The target was a DUF6626 family protein from Aurantimonas.

Target sequence: MKISDVYRELSSAEFARSQLEFSEIWLGRSKRYYSHLLAEGREPGIGTLIALEGRLRRQAGIAVQPEDRELLRRLGQRLRLHIETRGLIRAHRTRAGISTAESESLDRPRT

Starting nanobody, numbered sequentially along the chain: QVQLQESGGGLVQPGGSLRLSCAASGTIFGLIFSGWYRQAPGKERELVASILVNGRADYAESVEGRFTISRDNVKNTLYLQMNSLKPEDTAMYYCRDGNTNSWGQGTQVTVSS

Predicted starting complex, target first:
Amino acid sequence: MKISDVYRELSSAEFARSQLEFSEIWLGRSKRYYSHLLAEGREPGIGTLIALEGRLRRQAGIAVQPEDRELLRRLGQRLRLHIETRGLIRAHRTRAGISTAESESLDRPRT
Amino acid sequence: QVQLQESGGGLVQPGGSLRLSCAASGTIFGLIFSGWYRQAPGKERELVASILVNGRADYAESVEGRFTISRDNVKNTLYLQMNSLKPEDTAMYYCRDGNTNSWGQGTQVTVSS
Repeated sequence: MKISDVYRELSSAEFARSQLEFSEIWLGRSKRYYSHLLAEGREPGIGTLIALEGRLRRQAGIAVQPEDRELLRRLGQRLRLHIETRGLIRAHRTRAGISTAESESLDRPRT
Repeated sequence: QVQLQESGGGLVQPGGSLRLSCAASGTIFGLIFSGWYRQAPGKERELVASILVNGRADYAESVEGRFTISRDNVKNTLYLQMNSLKPEDTAMYYCRDGNTNSWGQGTQVTVSS
């Protein structure tokens, strides 16, 4: 699952009207964060994905229209699975002696 | 961390209007995942109005057509315009930021003759 897939689905349902809005509202990062990721061919860190999953889940919890609720729930579930998979891979690398400092710095994208 | 401050409550006669405000501090994203709740004496807290990130507003059946929720992202403020107020609307009104699950302190609305 790529972050651009999430952007595309949210954008098609008008939950993200621009890359700037997606960066700030959904990713909780600076307005150019998403466009910089695309230009560098990179994906967001685990902390940014956790924040995104939380926002998807919370928005789904207050959506009244079934189509909005289903979209937001489906995206949140797919993203949670992706996060858990990355979490398992990162935990495996930690037991192999790979640094965890990067994951801690990414857990708090808002300061 | 976000801090929320409600204001705009007061005493008003039936049929009157009030405009509640909820100011958020500690975040630049405003109250995007948010809504207004109320709690009358002896009752449970209930959702009154919510506003989705795409701007769609949802209302409890008891207030639909009389209340309007809105958001000003520049001022980081959530509003509830309450028209045609009834004694049954008497309650403590709270805003909630769903992103952090934070509550304000509440503002009292009293509708009585």

All structures and binding outcomes here were computer predictions, not measurements.

With F33Y in the first candidate, the target was predicted to be held far more weakly than by the starting design, which served as the baseline. F33, in the binder's CDR1, had packed against target W26, R55 and Q59. Tyrosine added only a hydroxyl, yet the variant could not be placed reliably on the target. The site may have lacked room for that polar tip, and the edit was dropped.

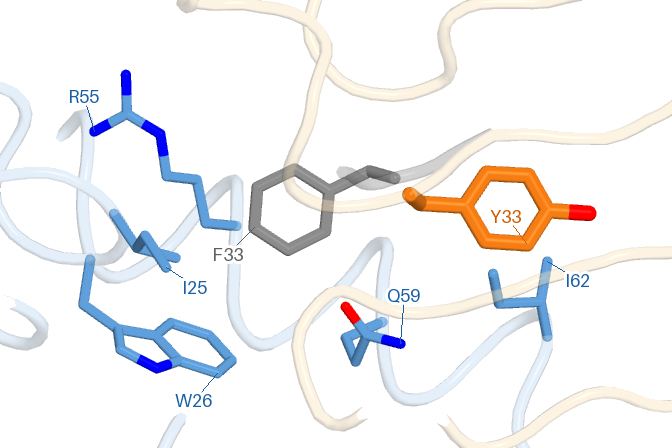
F33Y overlaid on the earlier pose near target W26, R55 and Q59, with the old side chain gray, the new one orange and target residues blue. The close-ups each come from a single predicted structure, whose polar contacts are dashed; the text follows the consensus of the predictions, so the two can differ.

Candidate V53T, modelled against the target, was a regression from the baseline. The binder's V53, in CDR2, had nestled against target F15, W26 and Q59, with a backbone hydrogen bond to Q59. Threonine has nearly the shape of valine but replaces a methyl with a hydroxyl. Its binding pose was uncertain, which suggested that this aromatic patch preferred a nonpolar partner.

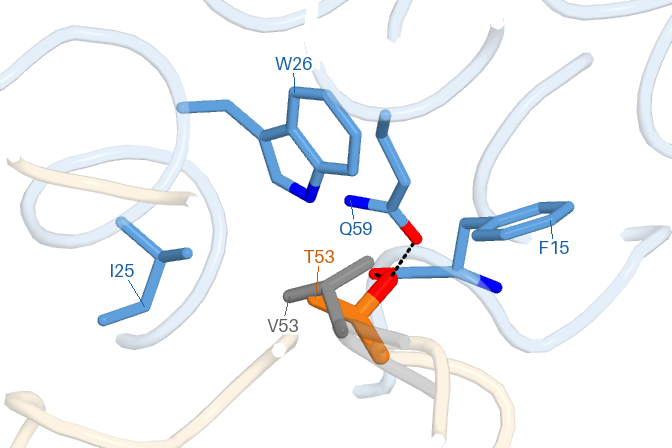
V53T beside target F15, W26 and Q59.

The L52A variant was predicted to associate with the target less readily than the baseline. The leucine, also in CDR2, had lain across target Q59, I62 and A63. With alanine, no dependable pose emerged, possibly because a lone methyl covered too little of that surface.

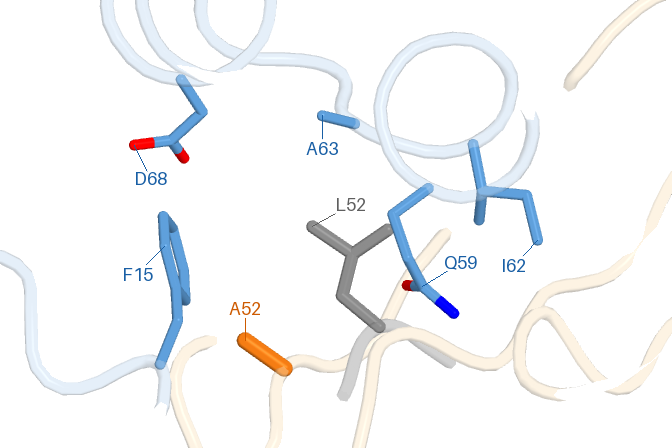
L52A near target Q59, I62 and A63.

S50N, applied to the baseline, yielded a looser predicted binder. The binder's S50, in CDR2, had only grazed target I62, and the asparagine variant had no well-defined pose. The larger amide may have been hard to accommodate, though so faint an original contact offered little explanation.

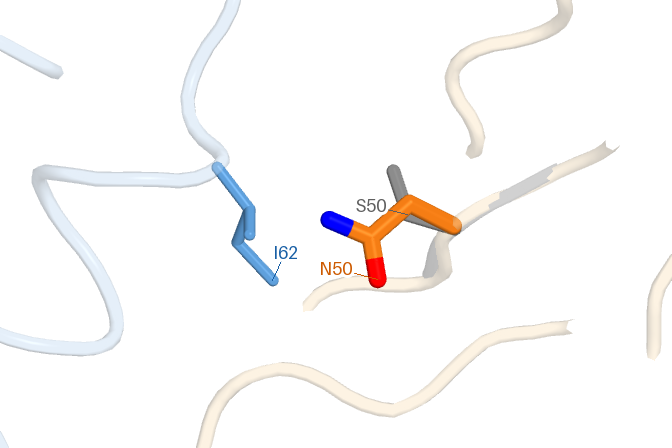
S50N overlaid on the earlier pose beside target I62.

With V53E in place, the target was expected to be held more weakly. The edit put a charge where the binder's valine had met target F15, W26 and Q59, and the complex again could not be modelled with confidence. Taking a carboxylate out of water is costly, so this agreed with the nonpolar preference inferred from threonine.

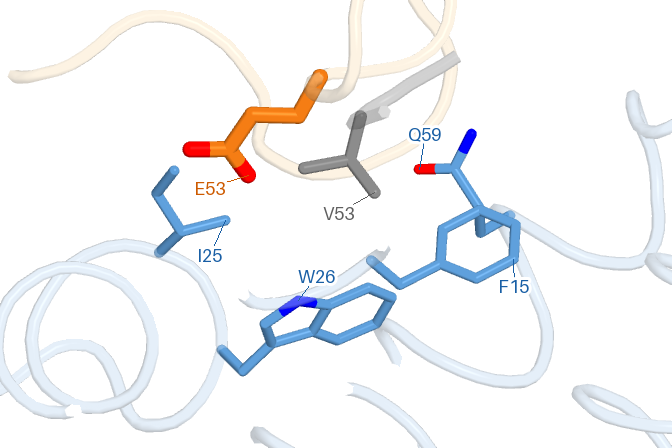
V53E overlaid on the earlier pose among target F15, W26 and Q59.

Candidate G98A showed essentially no change from the baseline in predicted binding. This CDR3 position made a backbone hydrogen bond to target R58 as either glycine or alanine. Elsewhere, binder D58 came close to the like-charged target D68. The extra methyl brought no evident benefit, and glycine stayed.

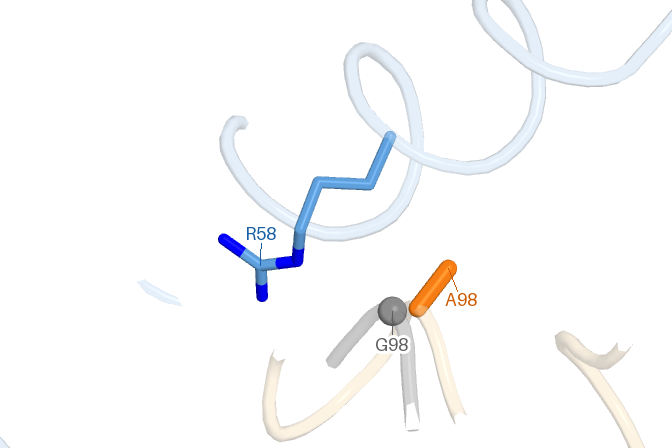
G98A next to target R58.

The N99H variant was computed to associate about as readily as the baseline. The binder's N99, in CDR3, had hydrogen-bonded to target R55 and, through its backbone, to target R58. Histidine gave up those bonds and rested against R55 instead. Ring packing may have offset the loss, but the edit was not kept.

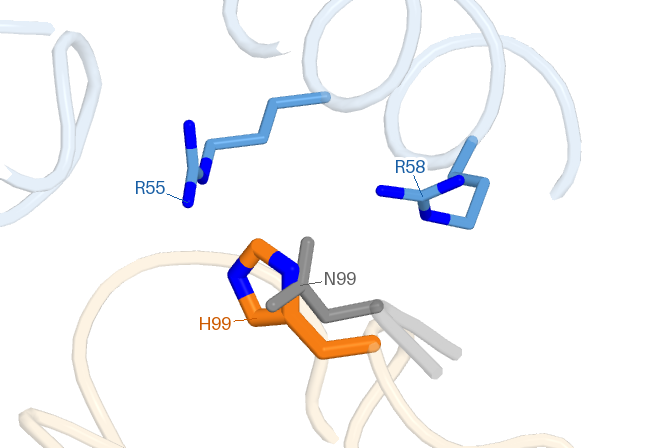
N99H beside target R55 and R58.

Y59S yielded a far tighter predicted binder. The binder's Y59, in CDR2, had made no consistent contact with the target, and serine merely brushed target V64. The clearer changes lay elsewhere: binder D58 gained packing and a hydrogen bond with target Q65, while binder F33 lost contact with target W26. Removing the bulky ring may have let CDR2 settle differently, an indirect benefit. This candidate became the baseline.

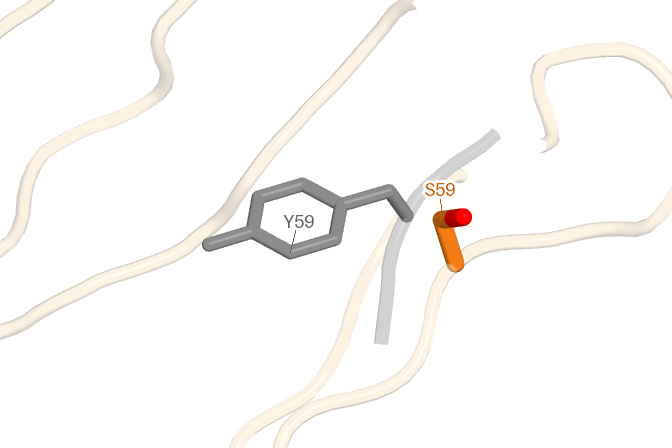
Y59S, with no target residue close enough to be drawn.

With S34V added, the target was predicted to be held more weakly. Serine and valine at this CDR1 position both made only glancing contact with target I62. In the binder's framework, Y37 gained a hydrogen bond to the backbone of target G61, and L47 met target V64. However, binder R56 stopped packing against target Q65 and D68, a loss that may have outweighed those gains. The edit was set aside.

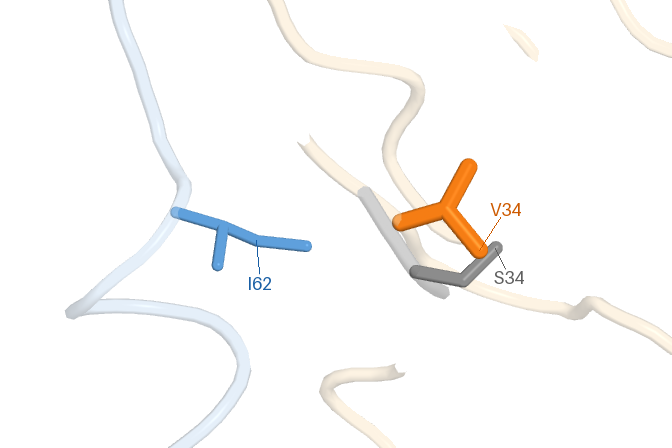
S34V near target I62.

Candidate S50A was a large predicted regression. In the current baseline, binder S50 both packed against target I62 and hydrogen-bonded to its backbone. Alanine kept the packing but had no hydroxyl to make the bond. Together with the asparagine result, this pointed to a need for a small side chain able to hydrogen-bond at short range.

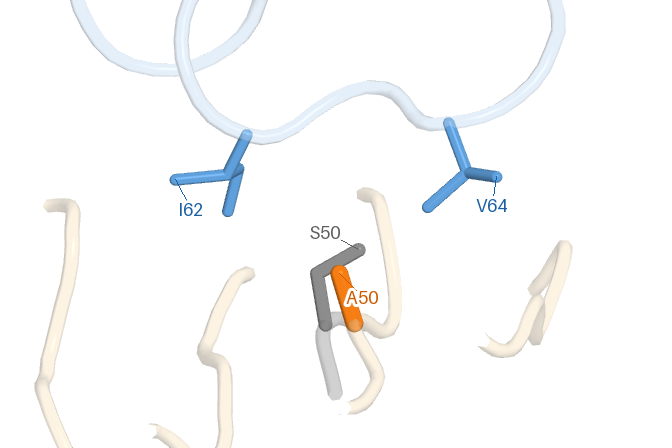
S50A beside target I62 and V64.

The D58S variant was expected to associate about as readily as the baseline. The binder's D58, in CDR2, had packed against target V64 and Q65 and hydrogen-bonded to Q65. Serine retained only the V64 contact. Neither the negative charge nor that bond therefore seemed essential, although aspartate stayed in the baseline.

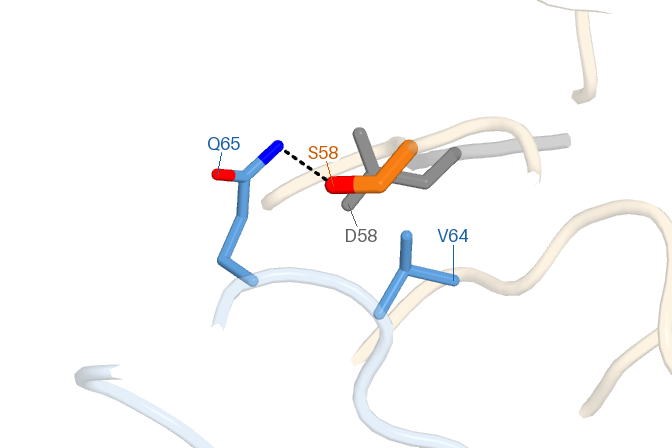
D58S next to target V64 and Q65.

R56K, applied to the baseline, yielded a far looser predicted binder. The arginine, in CDR2, had packed against target Q65 and D68 while forming a salt bridge with D68. Lysine preserved the bridge but lost the packing, and binder G98 lost its backbone hydrogen bond to target R58. Positive charge alone was apparently insufficient, and arginine's broad, flat guanidinium group probably mattered too.

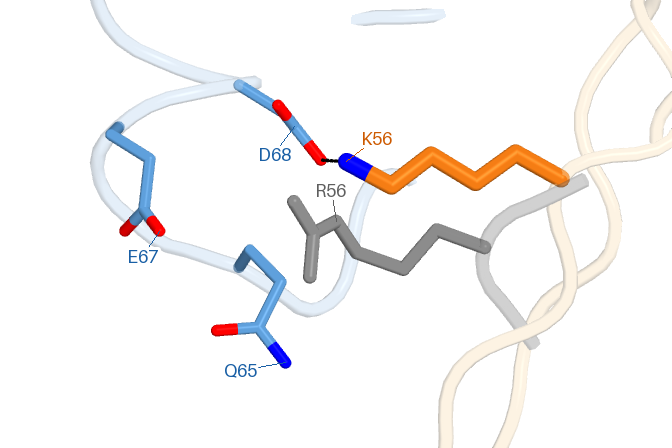
R56K near target Q65, E67 and D68.

With I32T, R56S and D58S combined, the target was predicted to be held far more weakly, and no trustworthy pose was found. In CDR1, a polar threonine replaced the isoleucine that had packed against target I25. In CDR2, serines replaced the side chains that had met target V64, Q65 and D68. Since D58S alone had been tolerated and even lysine had served poorly at binder position 56, losing the arginine was a plausible cause, though it was not isolated.

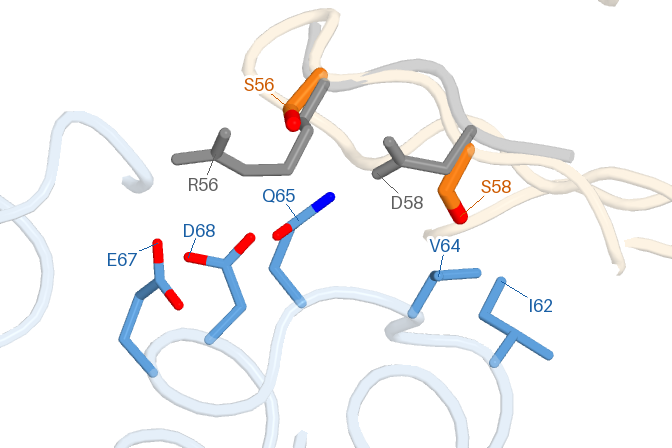
R56S and D58S overlaid on the earlier pose near target V64, Q65 and D68.

Candidate G98A, now modelled on the baseline containing Y59S, was a predicted improvement. The binder's alanine kept the backbone hydrogen bond to target R58 and this time also packed against that residue. The same edit had been neutral in the starting design, so the methyl's value appeared to depend on how the rest of the binder sat. G98A joined Y59S in the baseline.

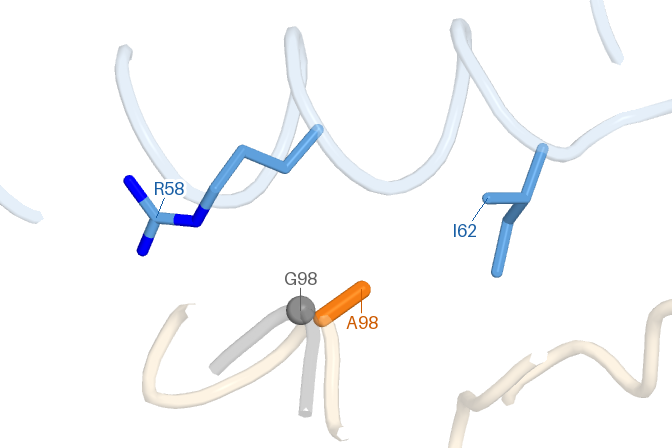
G98A beside target R58 and I62.

The N99D variant was computed to associate far less readily than the baseline. Aspartate exchanged the binder's hydrogen bond to target R55 for packing and a salt bridge, and kept the backbone bond to target R58. Meanwhile, binder F33 lost contact with target I62, and binder N101 with target R58. The new charge pair may have shifted the loops at their neighbors' expense. Both neutral residues modelled here, asparagine and histidine, had fared better.

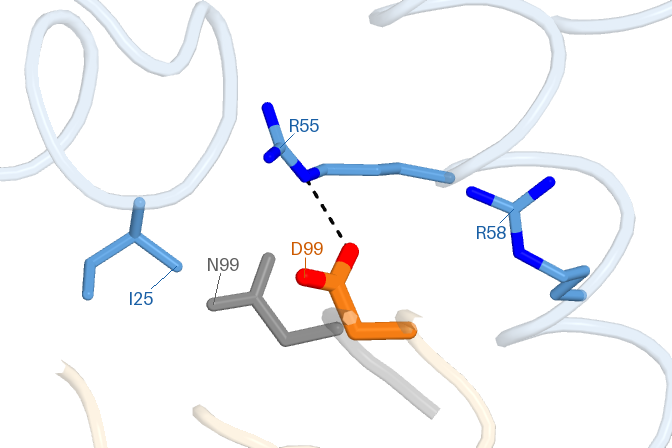
N99D near target R55 and R58.

I32L, S34V and D58S, applied together, yielded a tighter predicted binder. The binder's L32 kept the packing against target I25 and added a backbone hydrogen bond to target Q59. Binder V34 still only skimmed target I62, while binder S58 preserved the packing against target V64 and Q65 and the hydrogen bond to Q65.

Elsewhere in the binder, F33 traded target I62 for target R58, L47 reached target V64, and N54 gained a backbone hydrogen bond to target R17. Binder A98 lost its bond and packing with target R58. On an earlier baseline, S34V alone had been unfavorable and D58S neutral, but I32L was never tested alone, so no single edit could take the credit. All three were carried forward.

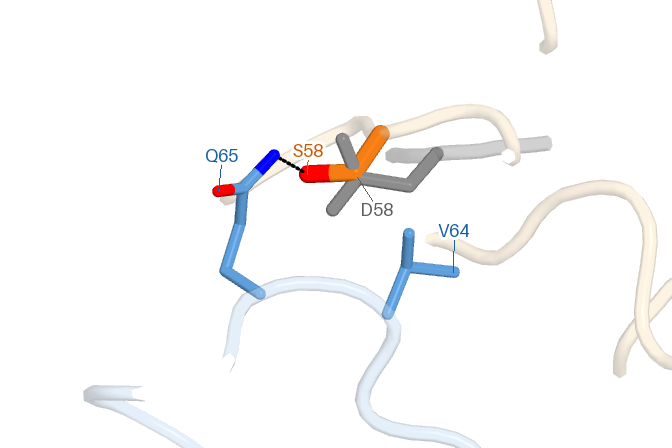
D58S, one of the combined edits, beside target V64 and Q65.

With F29L, R56E and S58D introduced together, the target was expected to be held far more weakly, and the binder's placement became uncertain. F29, in CDR1, had spread its ring across target E24, I25 and R55, and leucine offered less surface. R56E reversed the charge facing target D68, while S58D returned another acid to CDR2, where serine had bonded to target Q65. Repulsion was a reasonable suspect, but the edits' effects could not be separated.

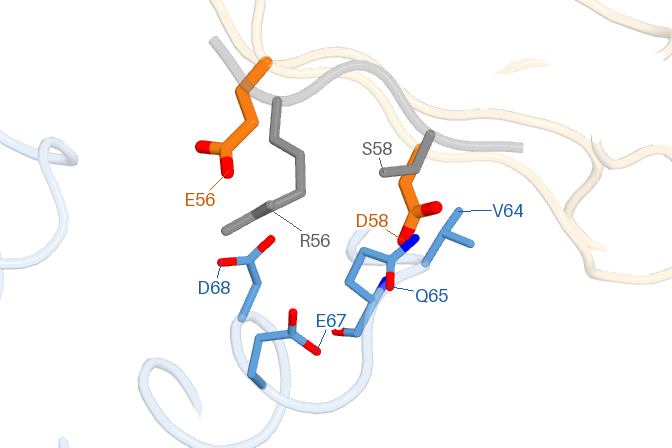
S58D and R56E overlaid on the earlier pose near target Q65, E67 and D68.

Candidate L52P left predicted binding about level with the baseline. The binder's leucine had by now packed against target F15, Q59, I62, A63 and D68. Proline only lightly touched the first four, and binder R56 lost its packing against D68. The contacts did not explain why proline was tolerated when alanine had not been, though its ring may have steadied the loop. Leucine was retained.

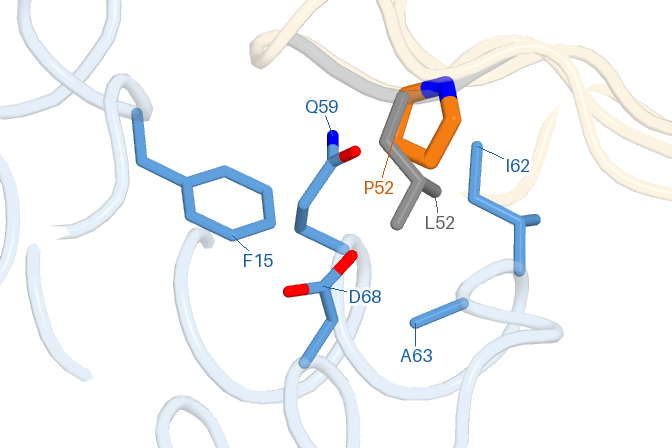
L52P among target F15, Q59, I62, A63 and D68.

The F33D variant was predicted to associate less readily than the baseline. The binder's phenylalanine had packed against target R55, R58 and Q59. Aspartate formed salt bridges with both arginines and a hydrogen bond to Q59, and binder L32, A98 and N99 gained packing against those arginines. Yet binder F29 came away from target E24 and I25, and binder V53 from target F15. As with N99D, pairing with the arginines seemed to cost useful packing elsewhere, and the edit was dropped.

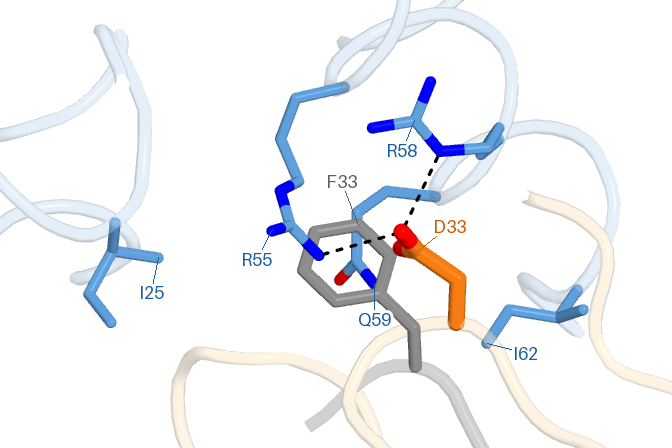
F33D near target R55, R58 and Q59.

The best design overall carried I32L, S34V, D58S, Y59S and G98A. It had a confidently modelled interface and was predicted to bind far better than the starting nanobody.

Final sequence: QVQLQESGGGLVQPGGSLRLSCAASGTIFGLLFVGWYRQAPGKERELVASILVNGRASSAESVEGRFTISRDNVKNTLYLQMNSLKPEDTAMYYCRDANTNSWGQGTQVTVSS

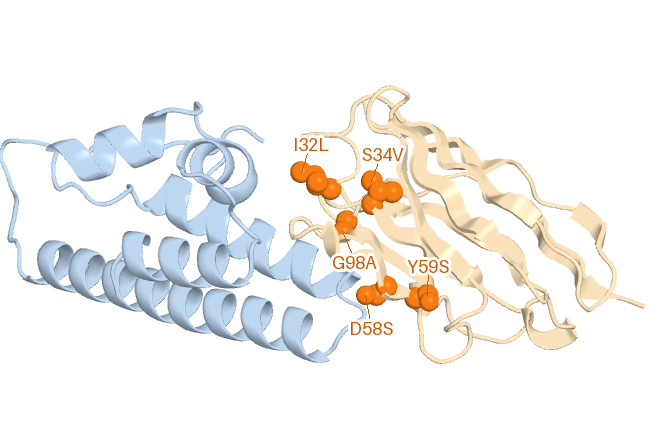
The whole final complex, with the target pale blue, the binder pale orange and the side chains that differ from the start shown as orange spheres.

Against this target, the predictions favored an interface carried mainly by CDR1 and CDR2. In CDR1, binder F29 and L32 covered target I25 with nonpolar side chains, although neither was varied alone. Binder position 33 did best with phenylalanine against target R55, R58 and Q59. In CDR2, the preferred residues were serine at 50 to bond with the backbone of target I62, valine at 53 against target F15 and W26, and arginine at 56 to both pack and pair with target D68. Binder position 52 accepted leucine or proline, position 58 accepted serine or aspartate, and position 59 did much better with serine than with tyrosine. In CDR3, alanine at 98 helped in one setting, and position 99 suited a neutral side chain.

The predictions disfavored polar replacements at binder positions 33 and 53, alanine at 52, and any tested departure from binder S50 or R56. They also disfavored acids facing target R55 and R58, where new salt bridges came with lost packing nearby and weaker predicted binding.